# Antibody mutations against a DUF596 domain-containing protein from Enterobacterales

Target sequence: MNIEHEFHELCDALKGRNLQVVWWATESFYHTFSERKECFFLILSRLLNEKKIYLAKHGILLNGTVDEQIARFRQVFPKSEDEMEDGFWFFDEGCPGGAVWLLEDGSLEWT

Starting antibody Fv, with heavy chain (HC) and light chain (LC) each numbered sequentially: VH: EVQLVESGGGLIQPGGSLRLSCAASGLTISFYAMSWVRQAPGKGLEWVSVITFFGKTYYADSVKGRFTISRDNSKNTLYLQMNSLRAEDTAVYYCARLPGKYHSWGQGTLVTVSS VL: DIQMTQSPSSLSASVGDRVTITCQASQDNNSNVNWYQQKPGKAPKLLIYDTDKLQTGVPSRFSGSGSGTDFTFTISSLQPEDIATYYCQQSDYNQWTFGQGTRLEIK

Computed backbone of the complex, before any changes:
Amino acid sequence: MNIEHEFHELCDALKGRNLQVVWWATESFYHTFSERKECFFLILSRLLNEKKIYLAKHGILLNGTVDEQIARFRQVFPKSEDEMEDGFWFFDEGCPGGAVWLLEDGSLEWT
Amino acid sequence: EVQLVESGGGLIQPGGSLRLSCAASGLTISFYAMSWVRQAPGKGLEWVSVITFFGKTYYADSVKGRFTISRDNSKNTLYLQMNSLRAEDTAVYYCARLPGKYHSWGQGTLVTVSS
Amino acid sequence: DIQMTQSPSSLSASVGDRVTITCQASQDNNSNVNWYQQKPGKAPKLLIYDTDKLQTGVPSRFSGSGSGTDFTFTISSLQPEDIATYYCQQSDYNQWTFGQGTRLEIK
């Protein structure tokens, strides 16, 4: 399965969902932590660059370019399945942000 | 605590149809790749089918065209529709979240296909 | 598609023995393998995930190793409660492949 080929269906299924659900979705493509991590960042990068989502922490949109925001996530991203806690890490204070969906009417859906 | 509870197994004649259900609690099945795996009596584990996070389905060659995996997200339930059953389909059927650290398996439901 | 060939198909060993089970993939796709224990009438239990990582609550006598197409599962000192069938498993994007199983008995 090529994630590029499936991205439109994947994006539709992810609409309105938080980053934990994005992490779980990587199970449909890969089964190792390392591959799932790279899959997660591929999805996150495309969602940000295509302006489907913003990232926010404590109700405030993150500063910086998409690349800078991705770099912040990479720096603190869990190194193992244990640290990821089945995606519960995305609710940890150390996580740089959560997803905010930009809907077709221009409104924001906070996750 | 995650629970996956299979049901719908039973005795059926060859050529018959049966629908298995897997009721989930403690996880939302639409958030994962969910699978059916079967085990014939005295034999090994055989993967049967998967439905992905975004609803795409895949099947083992042995069941392709005869079995259909589906889910009802409002009931948090996974299904396996089994048509044109054969004696070799006799097995305990498990539903499962993708194998890995946070895997989940049900207890299984027995399907017996016999005259 | 990947096939997983597991060796041996059955094994008899004494308490305290070191037990080794191998699994060979038909192709190297940079995947890892999982190892399961199954006791009669029970669902499979995950022991080792991602080739060499021990699942929570699993005794340290169990271990896994390997890369490419060749993977190994080891019980360093066999215990009576380890009577079971053991399976390796590798997943691809759209299907999962189990080895045929190794039945382990105590002499």

Every structure and outcome here is a computed prediction, with no binding measurements behind it.

## HC Tyr102Asp and LC Asn30Gln

Q: HC Tyr102 in CDR-H3 hydrogen-bonds to the backbone of target Glu81 and rests against Glu85 and Asp86, while LC Asn30 has no steady partner. What if they become Asp and Gln?

A: The pair is predicted to be strongly deleterious, and the antibody cannot be placed reliably. Asp probably suffers among the target's acidic residues, although the mutations are not separated. The starting design remains the baseline.

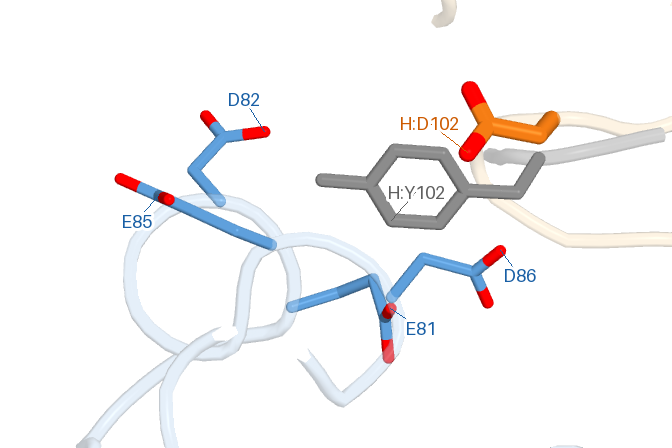
HC Tyr102Asp beside target Glu81, Asp82, Glu85 and Asp86, with the old side chain gray, the new one orange and target residues blue. In every panel, a dashed line is a polar contact in that particular model; a bond that most other predictions lack is treated as absent in the text.

## HC Tyr32Glu

Q: HC Tyr32 in CDR-H1 lies against target Trp24. How does Glu fare here?

A: Computed binding goes down sharply, with no dependable binding mode. Losing the ring and bringing negative charge near target Glu27 may both contribute.

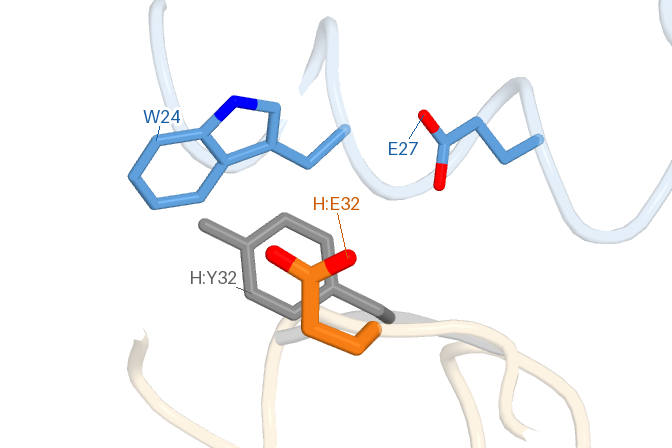
HC Tyr32Glu near target Trp24 and Glu27, with the mutant laid onto the earlier pose.

## HC Ala33Pro and HC Tyr102Phe

Q: HC Ala33 only grazes target Glu27 and Ser28, and HC Tyr102 bonds to the target's Glu81 backbone. What do Pro and Phe do in their places?

A: Predicted affinity decreases. Pro33 sits closer against Glu27 and Ser28, while Phe102 keeps the packing on target Glu85 and Asp86 but lacks the hydrogen bond. Either the missing hydroxyl or a stiffer CDR-H1 could be responsible.

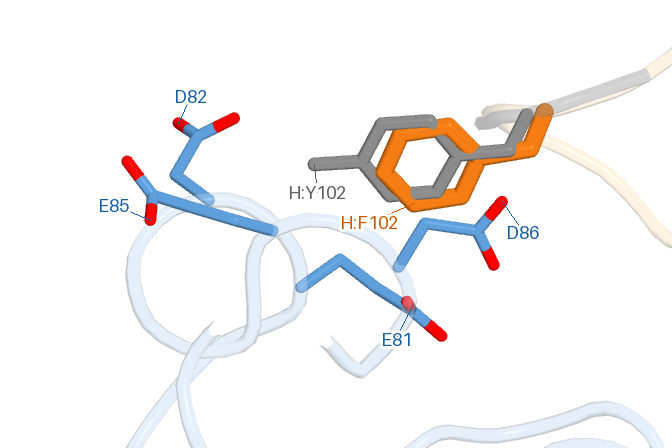
HC Tyr102Phe with target Glu81, Asp82, Glu85 and Asp86.

## HC Lys56Arg and LC Ser91Lys

Q: HC Lys56 in CDR-H2 forms a salt bridge with target Glu6, and LC Ser91 in CDR-L3 touches target His31. What follows from Arg and Lys, respectively?

A: This mutant is predicted to be deleterious. Arg56 pairs with both Glu6 and Glu9, and Lys91 trades His31 for the backbone of target Glu27. HC Phe54 and Tyr58 lose target Met1, so the longer side chains may gain polar contacts at the expense of fit.

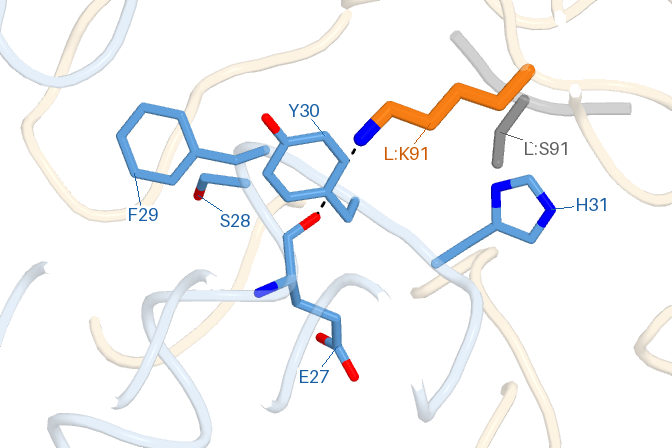
LC Ser91Lys beside target Glu27 through His31.

## LC Asp92Arg

Q: LC Asp92 in CDR-L3 makes no lasting target contact. What happens when Arg reverses its charge?

A: Computed binding goes up, and this mutant becomes the baseline. Arg92 forms a salt bridge with target Glu35, which also gains hydrogen bonds from LC Asn30 and Asn32. Better charge matching seems to outweigh LC Tyr93 leaving target Met1 and Phe29.

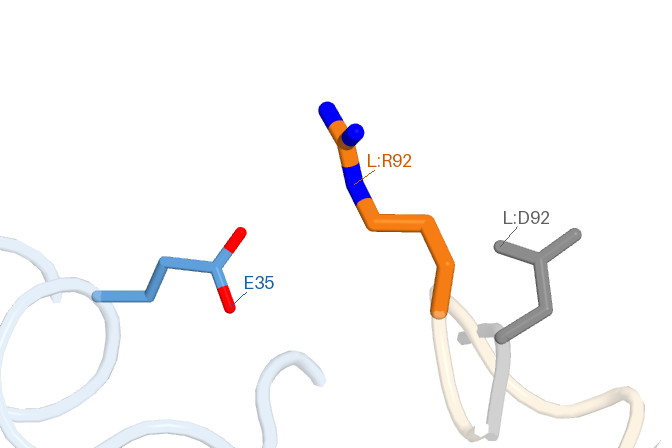
LC Asp92Arg with target Glu35.

## HC Lys101Gly and HC Tyr102Phe

Q: HC Lys101 touches target Glu81 and forms a salt bridge with Asp82, while HC Tyr102 contacts target Glu81, Glu85 and Asp86. What is the effect of Gly101 with Phe102?

A: Predicted affinity decreases. Neither new residue holds the target steadily, and HC Phe53 slips off target Leu10 and Ala13. Removing both polar groups probably loosens CDR-H3's grip on the acidic patch.

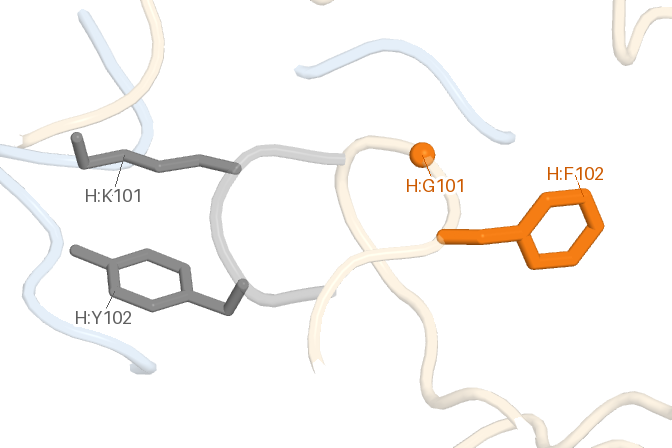
HC Lys101Gly and Tyr102Phe, with the old binder laid onto the new pose and no target residue near enough to draw.

## HC Tyr32His and HC Phe54Leu

Q: HC Tyr32 rests on target Trp24, and HC Phe54 in CDR-H2 covers target Met1, Glu6, Glu9, Leu10 and Phe29. How do His32 and Leu54 compare?

A: The pair is predicted to be beneficial and joins LC Arg92 in the baseline. His32 keeps Trp24 and adds a hydrogen bond to target Glu27. Leu54 retains Glu6, Glu9 and Leu10, and HC Lys56 now pairs with Glu9, although LC Arg92 loses its salt bridge. The new polar contacts may explain the gain, but neither mutation can be credited alone.

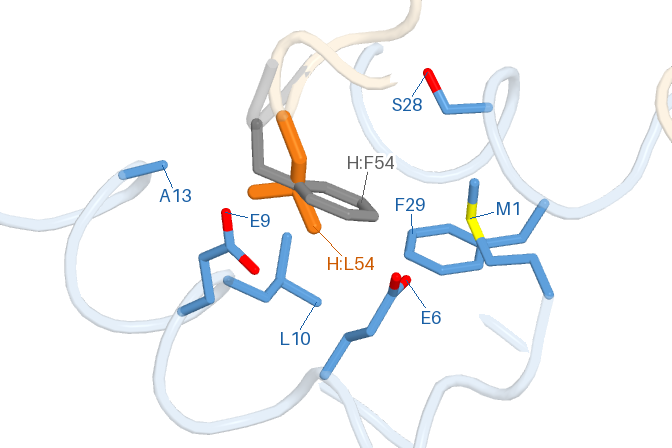
HC Phe54Leu among target Met1, Glu6, Glu9, Leu10 and Phe29.

## LC Tyr93Ser

Q: LC Tyr93 now only brushes target His31. What does shrinking it to Ser do?

A: The change is predicted to be neutral and is not kept. Ser is just as marginal a contact, suggesting that the ring contributes little in this baseline.

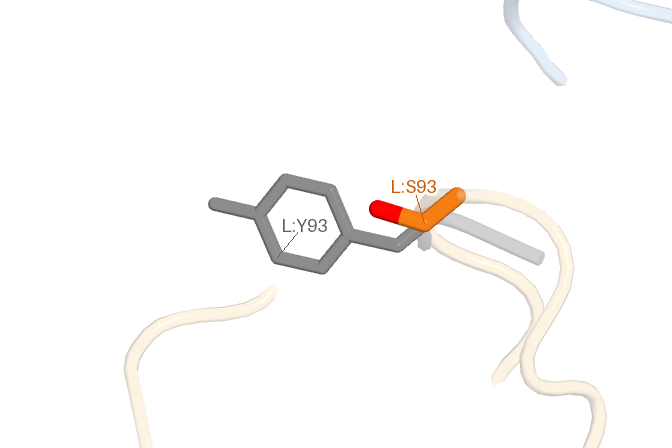
LC Tyr93Ser, with no target residue near enough to draw.

## HC Phe53Ile and HC Tyr58Leu

Q: HC Phe53 nestles among target Leu10, Ala13, Leu14, Val21 and Ala25, and HC Tyr58 touches target Met1. What if they become Ile and Leu?

A: Computed binding barely moves, so the baseline stands. Ile53 keeps only Ala25 and the backbone hydrogen bond to target Ser28, and Leu58 loses Met1. New contacts from HC Leu98 to target Glu27 and His31 may compensate.

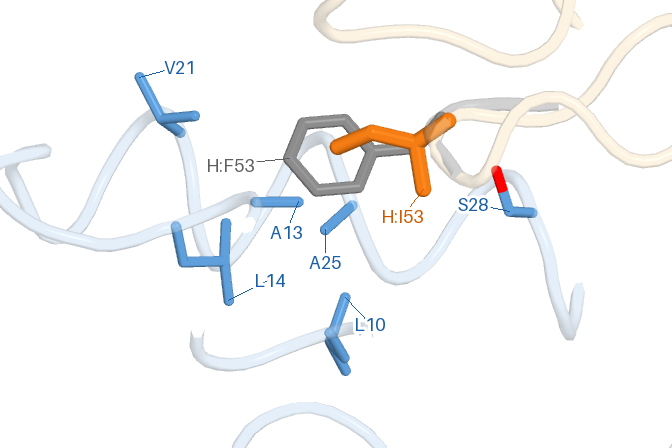
HC Phe53Ile among target Leu10, Ala13, Leu14, Val21, Ala25 and Ser28.

## HC Thr52Ser

Q: HC Thr52 in CDR-H2 leans on target Ser28. How does Ser, lacking the methyl group, compare?

A: Predicted affinity is essentially unchanged, and Thr stays. The Ser28 contact fades while LC Ser91 gains a hydrogen bond to target His31, so any loss appears small or offset.

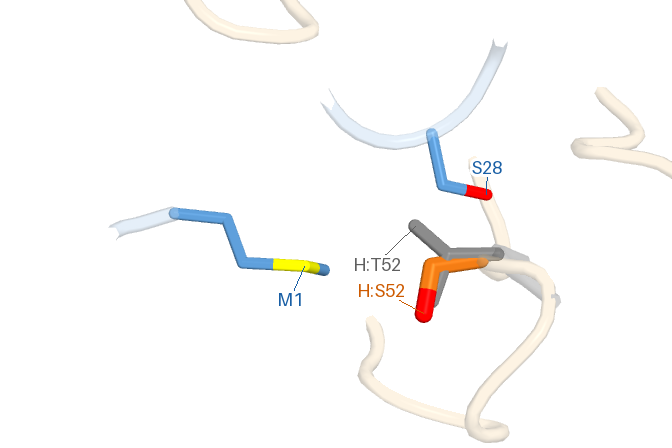
HC Thr52Ser near target Met1 and Ser28.

## HC Tyr102Trp and LC Tyr49Leu

Q: HC Tyr102 bonds to target Glu81 and lies along Glu85 and Asp86, while framework residue LC Tyr49 also touches Glu81. What comes of Trp102 with Leu49?

A: They are predicted to be neutral together and are not adopted. Both preserve the packing, and Trp hydrogen-bonds to Glu81, although HC His32 and Phe53 lose their hydrogen bonds. Trp may substitute because, like Tyr, it combines a ring with a donor.

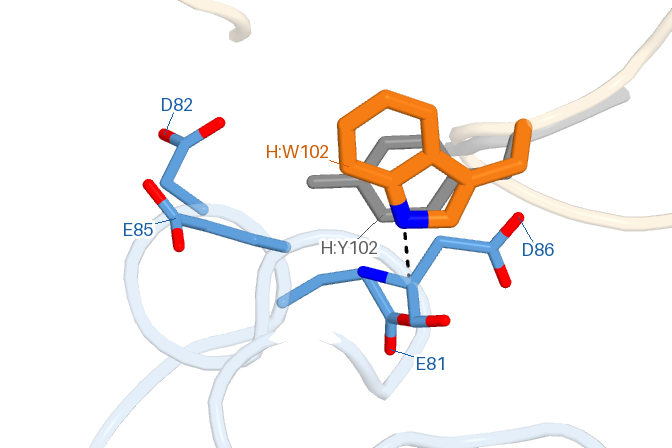
HC Tyr102Trp with target Glu81, Asp82, Glu85 and Asp86.

## HC Arg97Leu

Q: HC Arg97 in CDR-H3 forms salt bridges with target Glu27 and Asp86, but also sits near target Arg36. What does uncharged Leu do here?

A: Computed binding goes down steeply. Leu makes no steady contact, the antibody shifts, and HC His32 loses its bond to Glu27. Arg97 apparently anchors the interface, despite the like charge nearby.

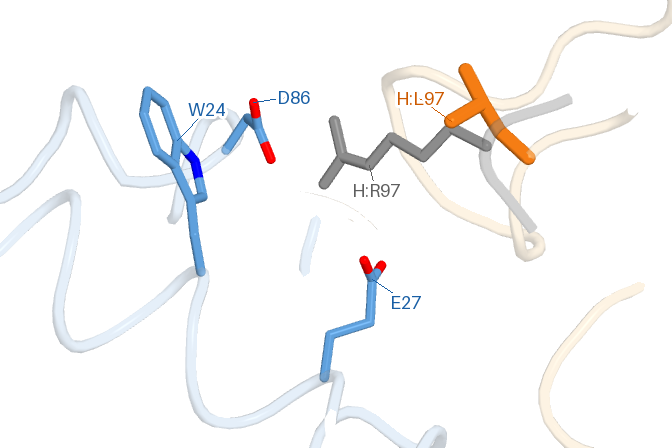
HC Arg97Leu with target Trp24, Glu27 and Asp86.

## LC Ser31Ile and LC Asn32Thr

Q: In CDR-L1, Ser31 skims target Thr32, while Asn32 packs against it and hydrogen-bonds to target Glu35. What happens with Ile31 and Thr32?

A: Predicted affinity stays about level, leaving the baseline as it is. Both new residues make little or no contact, and the CDR-L1 bonds to Glu35 disappear. LC Arg92 regains its salt bridge there, perhaps making up the difference.

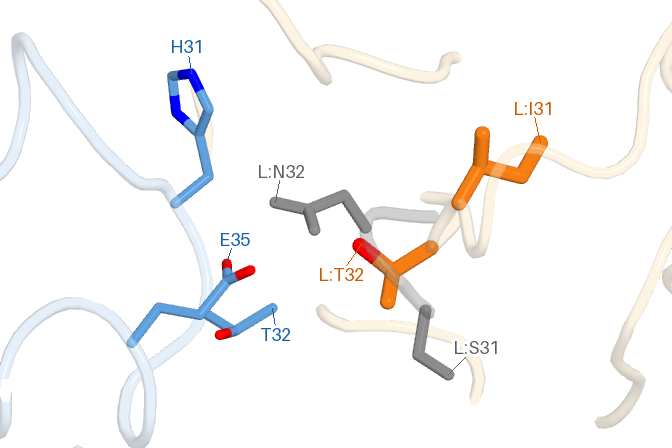
LC Ser31Ile and Asn32Thr near target His31, Thr32 and Glu35.

## HC Arg97Tyr and LC Asp50Thr

Q: HC Arg97 bridges target Glu27 and Asp86. LC Asp50 in CDR-L2 touches target Thr32, bonds to the Phe33 backbone and lies near the like-charged Glu81. How do Tyr97 and Thr50 fare?

A: Predicted affinity decreases markedly. Tyr97 packs and hydrogen-bonds with Glu27 but forms no salt bridge, and Thr50 keeps only Thr32. Given the result with Leu97, the lost positive charge is the likelier cause.

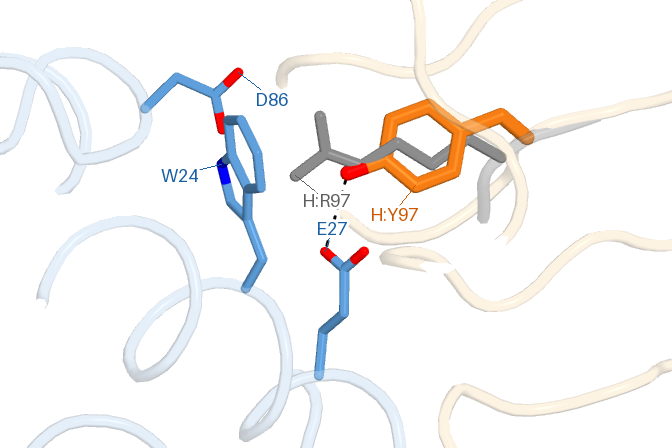
HC Arg97Tyr with target Trp24, Glu27 and Asp86.

## HC His32Leu and HC Lys101Gly

Q: HC His32 contacts target Trp24 and Glu27, and HC Lys101 pairs with target Asp82. What results from Leu32 and Gly101?

A: This mutant is predicted to be neutral and is set aside. Leu32 keeps only Trp24, Gly101 loses the salt bridge, and HC Tyr102 loses its hydrogen bond. New bonds from LC Tyr49 to the target's Glu81 backbone and from LC Asn94 to target His31 may balance these losses.

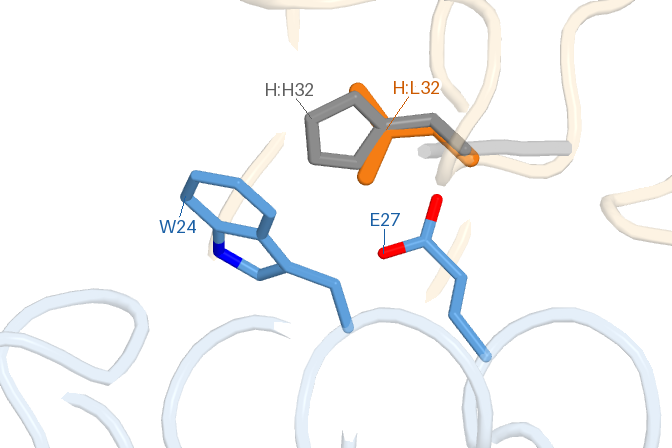
HC His32Leu beside target Trp24 and Glu27.

## HC His32Pro and HC Tyr102Asn

Q: HC His32 engages target Trp24 and Glu27, while HC Tyr102 spans target Glu81, Glu85 and Asp86. What if they become Pro and Asn?

A: Computed binding goes down a long way. Pro32 leaves Trp24 and scarcely reaches Glu27, and Asn102 touches only Asp86. Both sites lose packing and a hydrogen bond, so either could account for the drop.

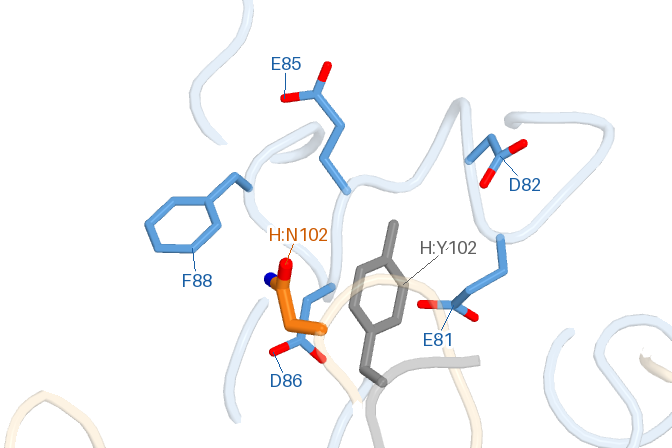
HC Tyr102Asn near target Glu81, Glu85, Asp86 and Phe88.

## The resulting design

The best design carries LC Asp92Arg, HC Tyr32His and HC Phe54Leu. Its predicted affinity is far above that of the start, and its interface is modelled with confidence.

Final sequence: VH: EVQLVESGGGLIQPGGSLRLSCAASGLTISFHAMSWVRQAPGKGLEWVSVITFLGKTYYADSVKGRFTISRDNSKNTLYLQMNSLRAEDTAVYYCARLPGKYHSWGQGTLVTVSS VL: DIQMTQSPSSLSASVGDRVTITCQASQDNNSNVNWYQQKPGKAPKLLIYDTDKLQTGVPSRFSGSGSGTDFTFTISSLQPEDIATYYCQQSRYNQWTFGQGTRLEIK

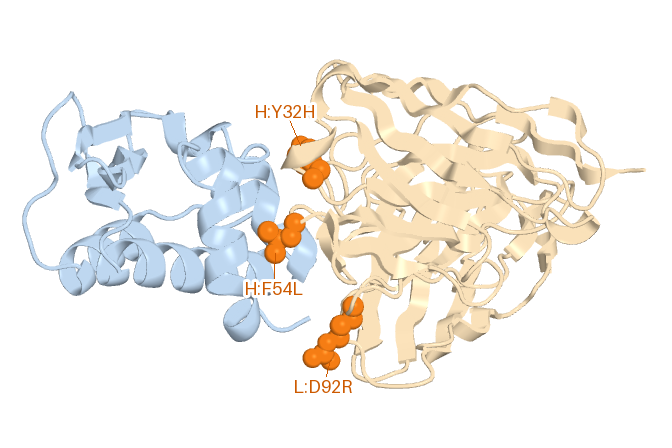
The final complex, with the target pale blue, the binder pale orange and side chains that differ from the start as orange spheres.

## What this target wants

The predictions favor positive charge and hydrogen-bond donors facing the target's acidic residues. The clearest case is HC Arg97 between target Glu27 and Asp86. Arg also beats Asp at LC 92, near target Glu35, although its salt bridge comes and goes. Added charge is no guarantee, as HC Arg56 with LC Lys91 shows.

HC 32 appears to need a side chain that covers target Trp24, such as His, Tyr or Leu. HC 102 seems best served by a ring with a donor, Tyr or Trp, although it was never mutated alone. Hydrophobic residues at HC 53 and 54 cover the patch around target Leu10 and Ala25, with some freedom in size. HC 52 and LC 31, 32 and 93 look tolerant.

The predictions argue against uncharged residues at HC 97 and Glu at HC 32. Less certainly, because they came in pairs, they also disfavor Pro at HC 32 or 33 and Asp, Asn or Phe at HC 102.